# A minibinder against UPF0102 protein CJ255_10935

The target is UPF0102 protein CJ255_10935 from Chloroflexota, possibly a single domain of it.

Target sequence: MSGANTPLARRNLGLCGEAAAAAHLRRAGWHIIARNWRCSVGEIDLIAQRGGLLAFVEVRTRRAGMLQGPSPEESITPTKARRLVTLAYSYLEAAAIPPDSLWRIDLIAVELDYSGRVVRLTQIEHAVEGET

Starting binder: QELFVVVMFKDGLQVFNIGELVDFLGNYSKESLKSLSDEELKSLVRDFLEKKGYKDIEIFVDRVQ

This is the structural model for those sequences.
Amino acid sequence: MSGANTPLARRNLGLCGEAAAAAHLRRAGWHIIARNWRCSVGEIDLIAQRGGLLAFVEVRTRRAGMLQGPSPEESITPTKARRLVTLAYSYLEAAAIPPDSLWRIDLIAVELDYSGRVVRLTQIEHAVEGET
Amino acid sequence: QELFVVVMFKDGLQVFNIGELVDFLGNYSKESLKSLSDEELKSLVRDFLEKKGYKDIEIFVDRVQ
Repeated sequence: MSGANTPLARRNLGLCGEAAAAAHLRRAGWHIIARNWRCSVGEIDLIAQRGGLLAFVEVRTRRAGMLQGPSPEESITPTKARRLVTLAYSYLEAAAIPPDSLWRIDLIAVELDYSGRVVRLTQIEHAVEGET
Repeated sequence: QELFVVVMFKDGLQVFNIGELVDFLGNYSKESLKSLSDEELKSLVRDFLEKKGYKDIEIFVDRVQ
């Protein structure tokens, strides 16, 4: 049955989800600044800008209809949230983004069927609060 | 290097990887599609879909290193 959860299959699924997320953002007026931006501590899936707002976007993708745990739009864990904030600050420093610039971290959850149709796409704006 | 085409229909969104795109279009190789510019590829896919009666479509090309 299940090549669906091999490392290669998960990478292909993730890339499909990121392509869908990028298209969704571009239709909504965002400019995609970077994909898979990497530094020493990890990777940001998408970085996008609309007007004066910069979004760091985590993309979560799954196949529709698979039995598994919580849905993709569920809250980001505290550990992942801290990592995403660290990554965001790393980008801001590397790109010399002014310290008073507006930015946020969003989540885009994508469910794809096996034919590549997006069954559901949900954007959760401001998915990570700053430190509290 | 990966190539994806995303088609946004009025009521849906479809992602094609390169193999799916070859199957969908029917008369092209992976190499010939990869060699097209983004605008050429968009025009090709748009023409194909419009001939099949689709309207109000947007097409995005995504190339991943």

All structures and outcomes here are predicted by computation, and none comes from a binding experiment.

## The second and third strands

Trial 1 makes L13E, and the modelled interface deteriorates sharply. On the binder's second strand, Leu13 lies against target Ala20 and Val118 and shares a backbone hydrogen bond with Val118. With glutamate, the binder cannot be placed reliably, perhaps because a charge is costly beside these nonpolar residues.

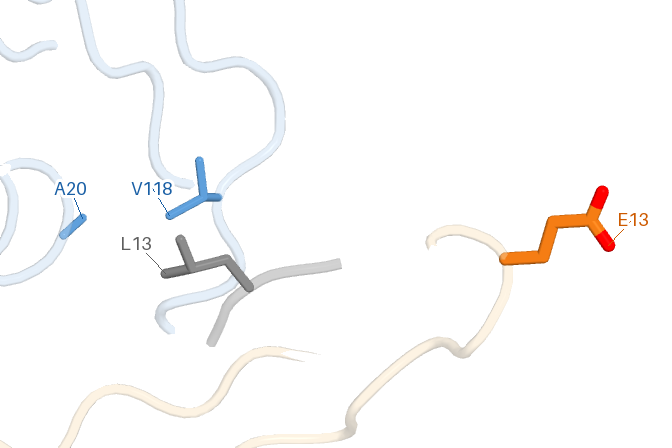
L13E overlaid on the parent's pose near target Ala20 and Val118, with the old side chain gray, the new one orange and target residues blue. In every panel, a dashed line is a polar contact in that particular model; the description keeps to bonds found in a majority of the models.

With D62E in trial 2, predicted affinity is higher. On the binder's third strand, Asp62 touches target Ala19 and forms a salt bridge with Arg35. Glu62 keeps these, adds a salt bridge to Arg26, touches Ala22 and hydrogen-bonds to the Ala23 backbone. Its extra methylene probably supplies the reach. This design becomes the parent.

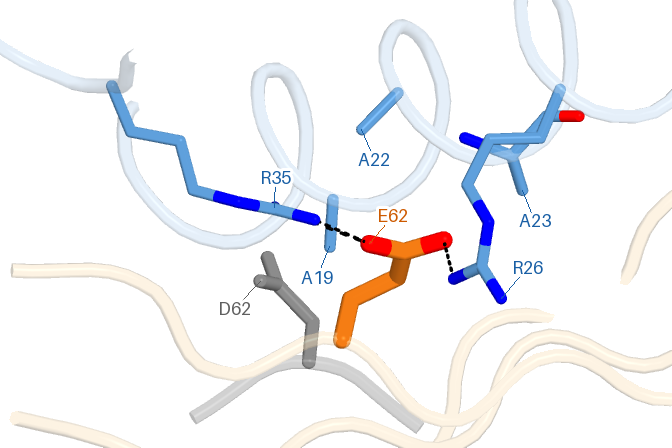
D62E with target Ala19, Ala22, Ala23, Arg26 and Arg35.

Trial 3, E62K+V64I, is expected to hurt badly. No dependable complex emerges. Lysine puts a positive charge where the parent's Glu62 pairs with target Arg26 and Arg35, so repulsion is plausible. Isoleucine also enlarges binder Val64, which rests on target Leu15, Glu18 and Ala19, and the effects cannot be separated.

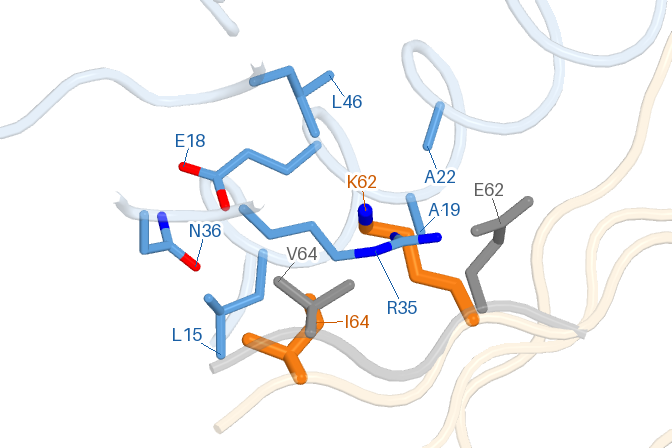
E62K+V64I overlaid on the parent's pose, with target Leu15, Glu18, Ala19, Ala22 and Arg35.

## The sheet over the target helix

In trial 4, V6F+M8E+E62Q, predicted affinity is far lower, and the binding mode is uncertain. On the parent's first strand, Val6 covers target Ala19 and Ala23, while Met8 covers Ala23 and Arg27. Phenylalanine may crowd the helix, glutamate replaces a nonpolar contact with a charge, and glutamine cannot form Glu62's salt bridges. Any of these could matter.

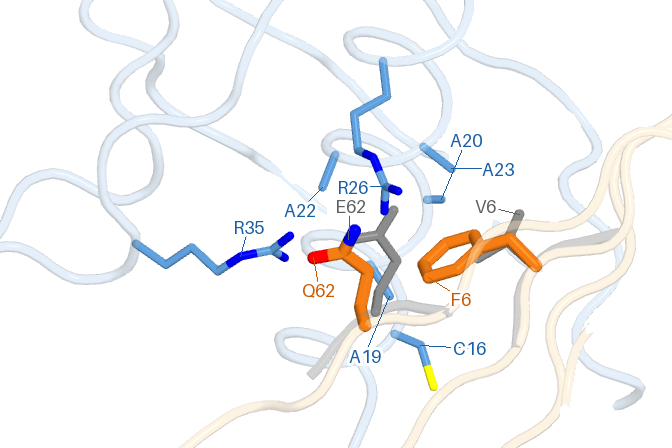
E62Q and V6F overlaid on the parent's pose, with target Ala19, Ala23, Arg26 and Arg35.

The modelled interface deteriorates greatly with E62A+Q65K in trial 5. Binder Ala62 only grazes target Ala19, losing the salt bridges to Arg26 and Arg35. At the binder's tail, Lys65 lacks Gln65's backbone hydrogen bond to target Asn36. Removing the acid seems the likelier cause, though it is not tested alone.

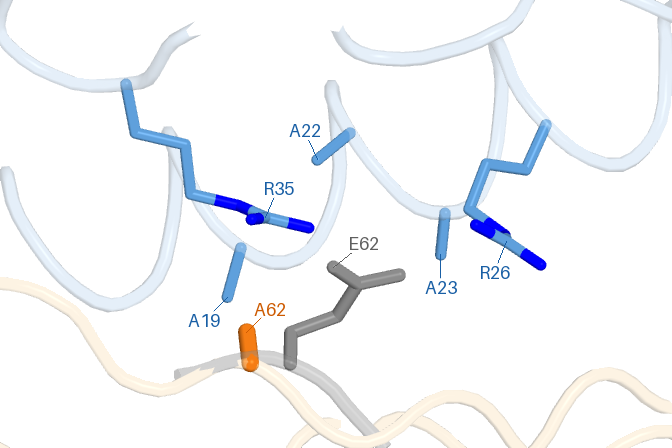
E62A with target Ala19, Arg26 and Arg35.

Trial 6 makes V6I+M8F, and the modelled interface improves. Binder Ile6 still meets target Ala19 and Ala23, and Phe8 takes over methionine's contacts with Ala23 and Arg27. A few contacts fade elsewhere, so the contacts do not explain the gain. A rigid ring may fit the small alanine and the arginine's aliphatic stem better. Both edits pass into the new parent.

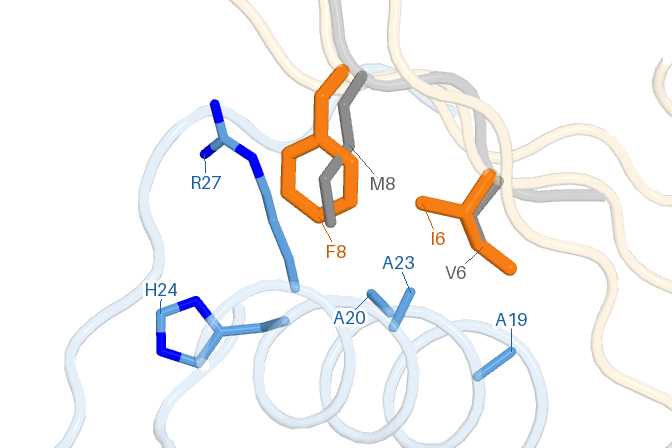
V6I+M8F with target Ala19, Ala23 and Arg27.

F8L+Q14E+F60A, trial 7, is expected to hurt severely. The prediction settles on no trustworthy arrangement. The edits remove the binder's rings at 8 and 60, both over target Ala23 and Arg27, and put a charge on Gln14, which hydrogen-bonds to the backbone of target Ser115 and Gly116. Lost helix coverage is one possible explanation.

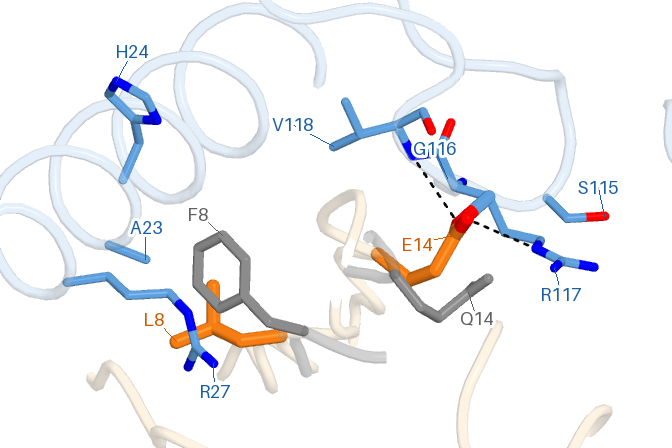
Q14E and F8L with target Ala23, Arg27, Ser115 and Gly116.

## The target loop and the aromatic patch

Predicted affinity is lower in trial 8, V15Q+E58D+F60Y. Binder Val15 touches target Cys16 and Leu112 and pairs its backbone with Gly116. Gln15 hydrogen-bonds to the Cys16 backbone instead, and neighboring binder residues 13 and 14 lose their hydrogen bonds to the target loop. Binder Asp58 keeps the salt bridge to target Arg27 and Tyr60 keeps phenylalanine's contacts, so suspicion falls on the polar Gln15.

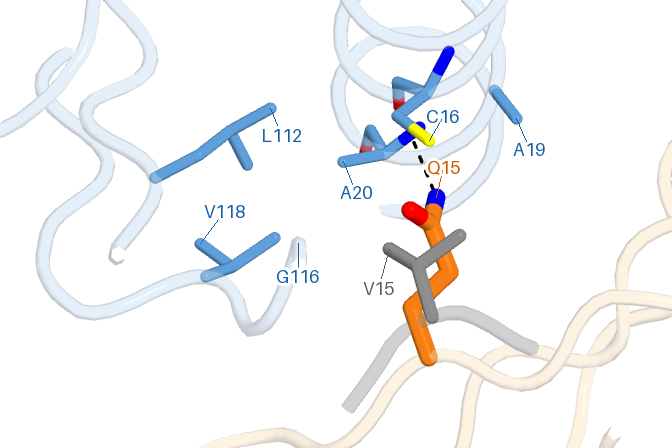
V15Q with target Cys16, Leu112 and Gly116.

Trial 9 combines E20K+F60H, and the modelled interface deteriorates steeply. On the binder's first helix, Glu20 only brushes the target loop, whereas Lys20 hydrogen-bonds to the Ser115 backbone. Binder His60 keeps target Ala23 and Arg26 but loses Arg27, and binder Val61 loses its backbone hydrogen bond to Arg26. The smaller, more polar ring may cover this patch poorly.

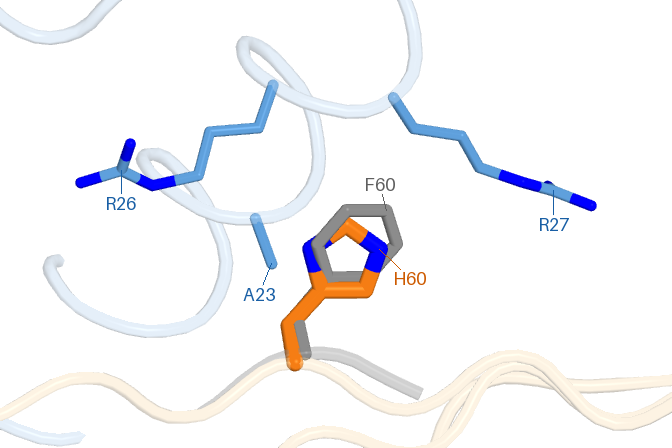
F60H with target Ala23, Arg26 and Arg27.

With L13W+E62M in trial 10, predicted affinity is much lower. The binder's position becomes uncertain. Tryptophan may be too bulky where the parent's Leu13 pairs with target Val118, and methionine lacks the charge that ties binder Glu62 to target Arg26 and Arg35. Either could be responsible.

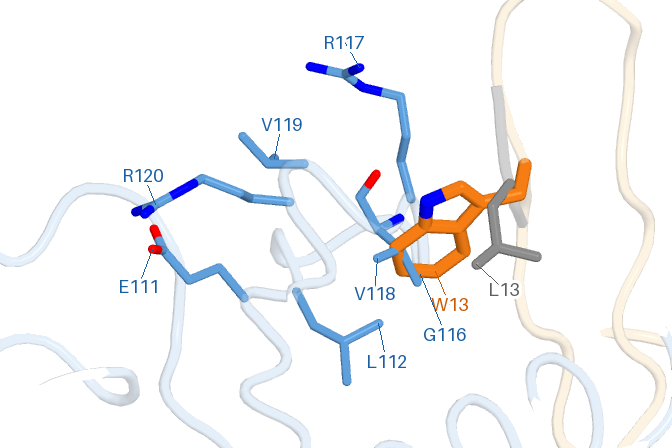
L13W overlaid on the parent's pose, near target Arg117, Val118 and Val119.

Trial 11, F8L+F60Y+E62D, is expected to hurt a great deal. Binder Leu8 still touches target Ala23 and Arg27, but Tyr60 loses Arg27, and Asp62 keeps the Arg35 salt bridge while giving up Arg26 and Ala22. Binder Val61 also loses its hydrogen bond to target Arg26. These modest changes may add up to a looser fit along the helix.

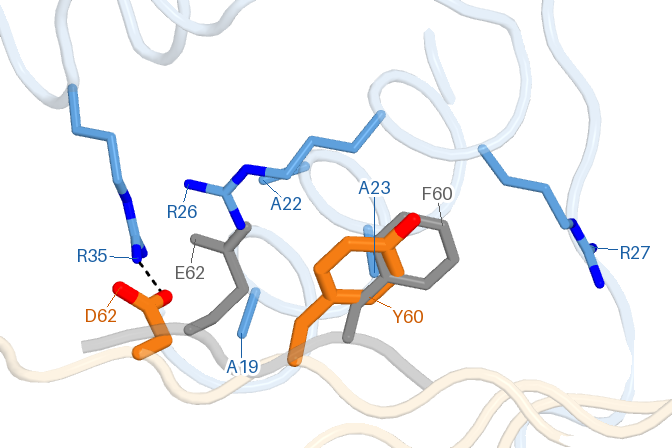
E62D and F60Y with target Ala23, Arg26, Arg27 and Arg35.

## Around the edges of the sheet

Trial 12 makes E2R+E62D, and predicted affinity is about the same. Binder Arg2 touches target Leu15 as Glu2 does. Asp62 again retains target Arg35 and gives up Arg26. Despite trial 2, the shorter acid is tolerated in this setting, unless Arg2 offsets a loss. The parent stays.

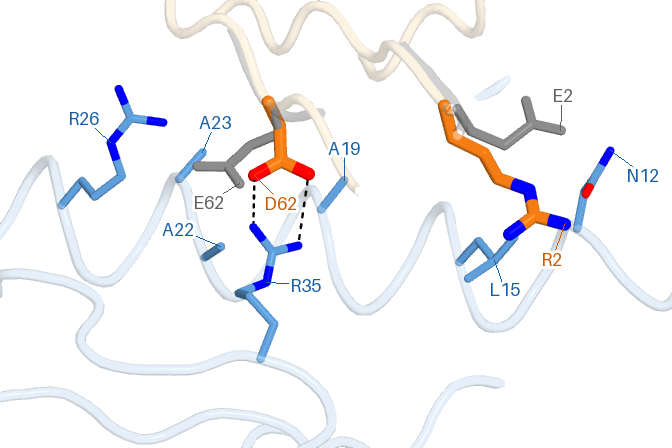
E62D+E2R with target Leu15, Arg26 and Arg35.

The modelled interface holds level with L13S+V15L in trial 13. Binder Ser13 loses leucine's side-chain contact with target Val118, and binder Leu15 keeps target Cys16 but loses Leu112. The backbone hydrogen bonds to target Val118 and Gly116 survive, which suggests that this pairing matters more than a large side chain at 13. Neither edit is kept.

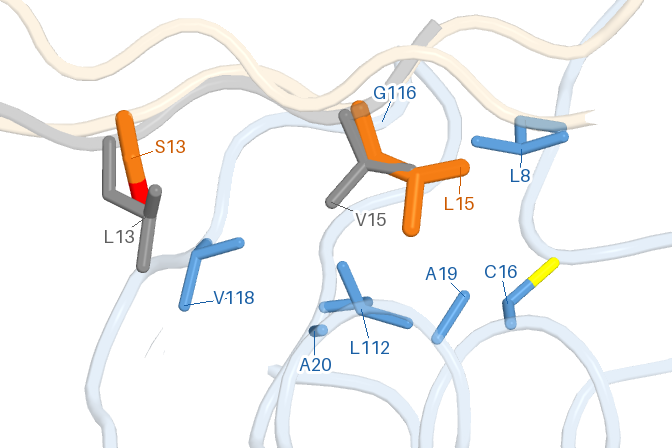
V15L+L13S with target Cys16, Leu112, Gly116 and Val118.

F60Y alone, trial 14, is expected to make little difference. Binder Tyr60 covers target Ala23, Arg26 and Arg27 just as phenylalanine does, and it is not adopted. Together with trial 12, this points to F8L as the likely liability in trial 11, although the combination itself could be at fault.

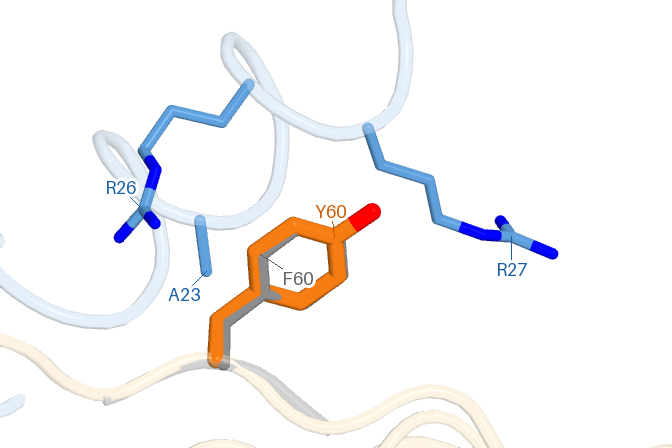
F60Y with target Ala23, Arg26 and Arg27.

In trial 15, I6V+L13I+E58D, predicted affinity is higher. Binder Val6 retains target Ala19 and Ala23, Ile13 retains its contact and backbone pairing with Val118, and Asp58 retains the Arg27 salt bridge. Elsewhere, binder Phe8 reaches target His24 and Glu62 regains its hydrogen bond to Ala23.

Branched isoleucine suits a strand and may steady the pairing, but no edit is isolated. Undoing V6I without evident harm hints that Phe8 carries the gain in trial 6. This design becomes the parent.

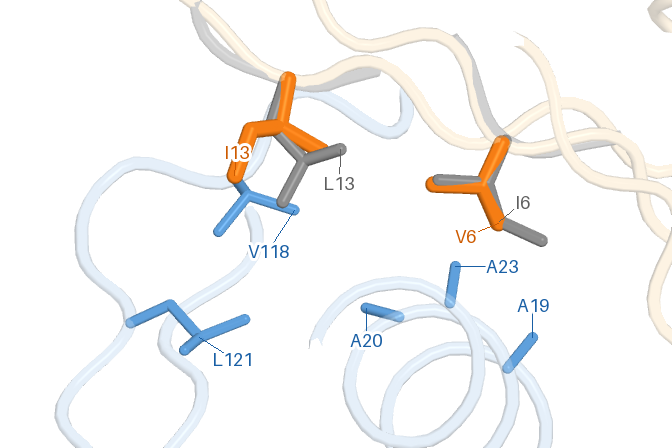
L13I and I6V with target Ala19, Ala23 and Val118.

## The chain ends and the binder's helix

Q65G in trial 16 leaves predicted affinity essentially unchanged. In this parent, terminal Gln65 only skims target Leu15 and Asn36, while Gly65 makes a backbone hydrogen bond to Asn36. The glutamine side chain appears dispensable, but the parent is retained.

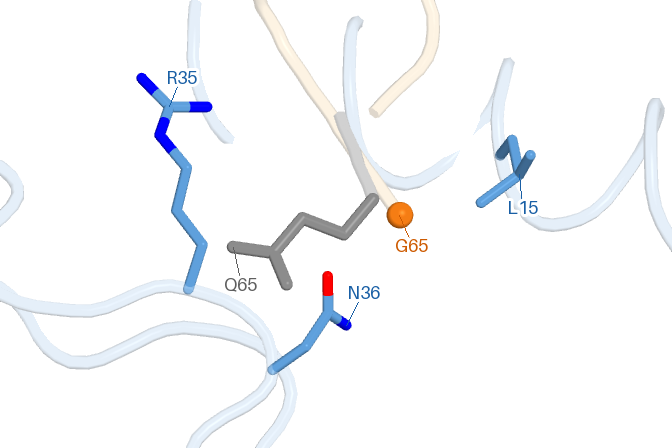
Q65G with target Leu15 and Asn36.

Trial 17 makes F4D+D23A, and the modelled interface deteriorates. Binder Phe4 spans target Leu15, Cys16 and Ala19, whereas Asp4 reaches only Ala19. Binder Val64 also slips off target Leu15, and Phe8 off His24. Binder position 23 has no lasting target contact in either form, so trading a ring for a charge on this nonpolar patch is the probable cause.

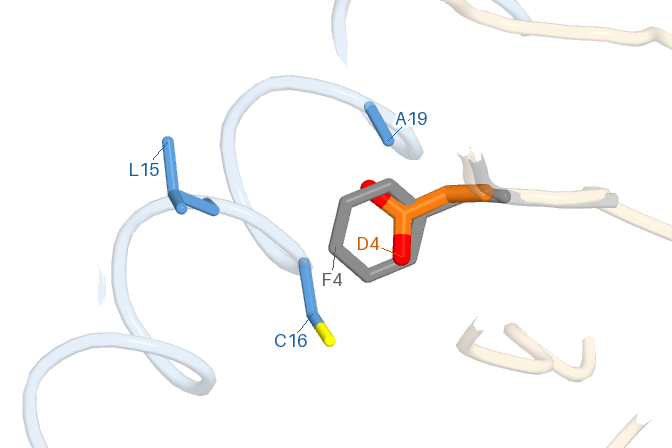
F4D with target Leu15, Cys16 and Ala19.

With E20R in trial 18, no appreciable change in affinity is predicted. Binder Glu20 hardly reaches target Ser115, while Arg20 touches it and hydrogen-bonds to the backbone of Tyr114 and Ser115. Such peripheral bonds may gain little over bonds to water, and the edit is not kept. Tolerance of a positive charge here also points toward F60H as the problem in trial 9.

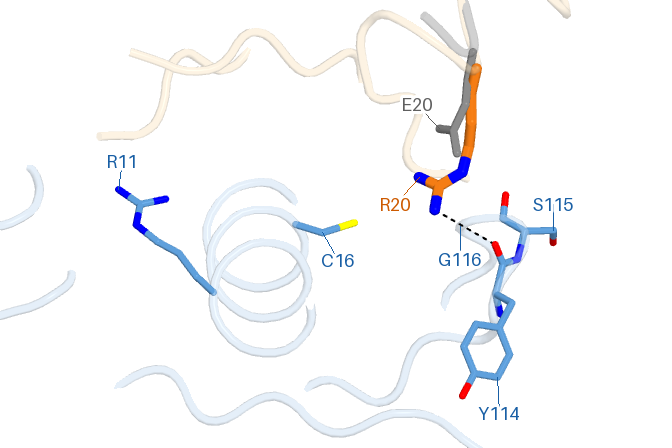
E20R with target Tyr114 and Ser115.

## What this target wants from a binder

The best design is that of trial 15, carrying M8F+L13I+E58D+D62E relative to the start. Its predicted affinity is far higher, and its interface is modelled with confidence.

Final binder: QELFVVVFFKDGIQVFNIGELVDFLGNYSKESLKSLSDEELKSLVRDFLEKKGYKDIDIFVERVQ

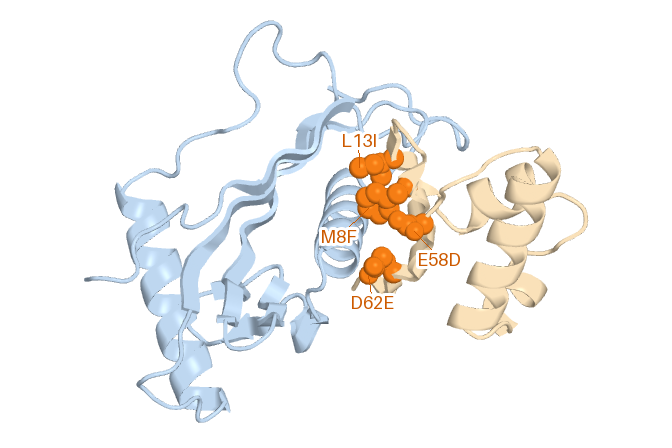
The whole final complex, with the target pale blue, the binder pale orange and side chains that differ from the start as orange spheres.

The predictions favor a sheet that covers the target's alanine-rich helix with nonpolar side chains. Binder Phe4 and Val64 lie over target Leu15 and Ala19, and valine or isoleucine at 6 sits over Ala19 and Ala23. Phenylalanine at 8, and phenylalanine or tyrosine at 60, cover target Ala23 and Arg27.

They also favor acids facing the target's arginines. Glutamate at binder position 62 reaches both Arg26 and Arg35, though aspartate can be tolerated, and either acid at 58 pairs with Arg27.

At the sheet's edge, the favored designs keep binder residues 13 to 15 hydrogen-bonded to the target's backbone at Ser115, Gly116 and Val118, with isoleucine at 13, glutamine at 14 and valine or leucine at 15. Binder positions 2, 20 and 65 appear more permissive.

The clearest thing to avoid is glutamate at binder position 13. With less certainty, because the edits come in combinations, the predictions also disfavor removing the acid at 62, giving up the phenyl rings at 4, 8 or 60, and placing glutamine at 15.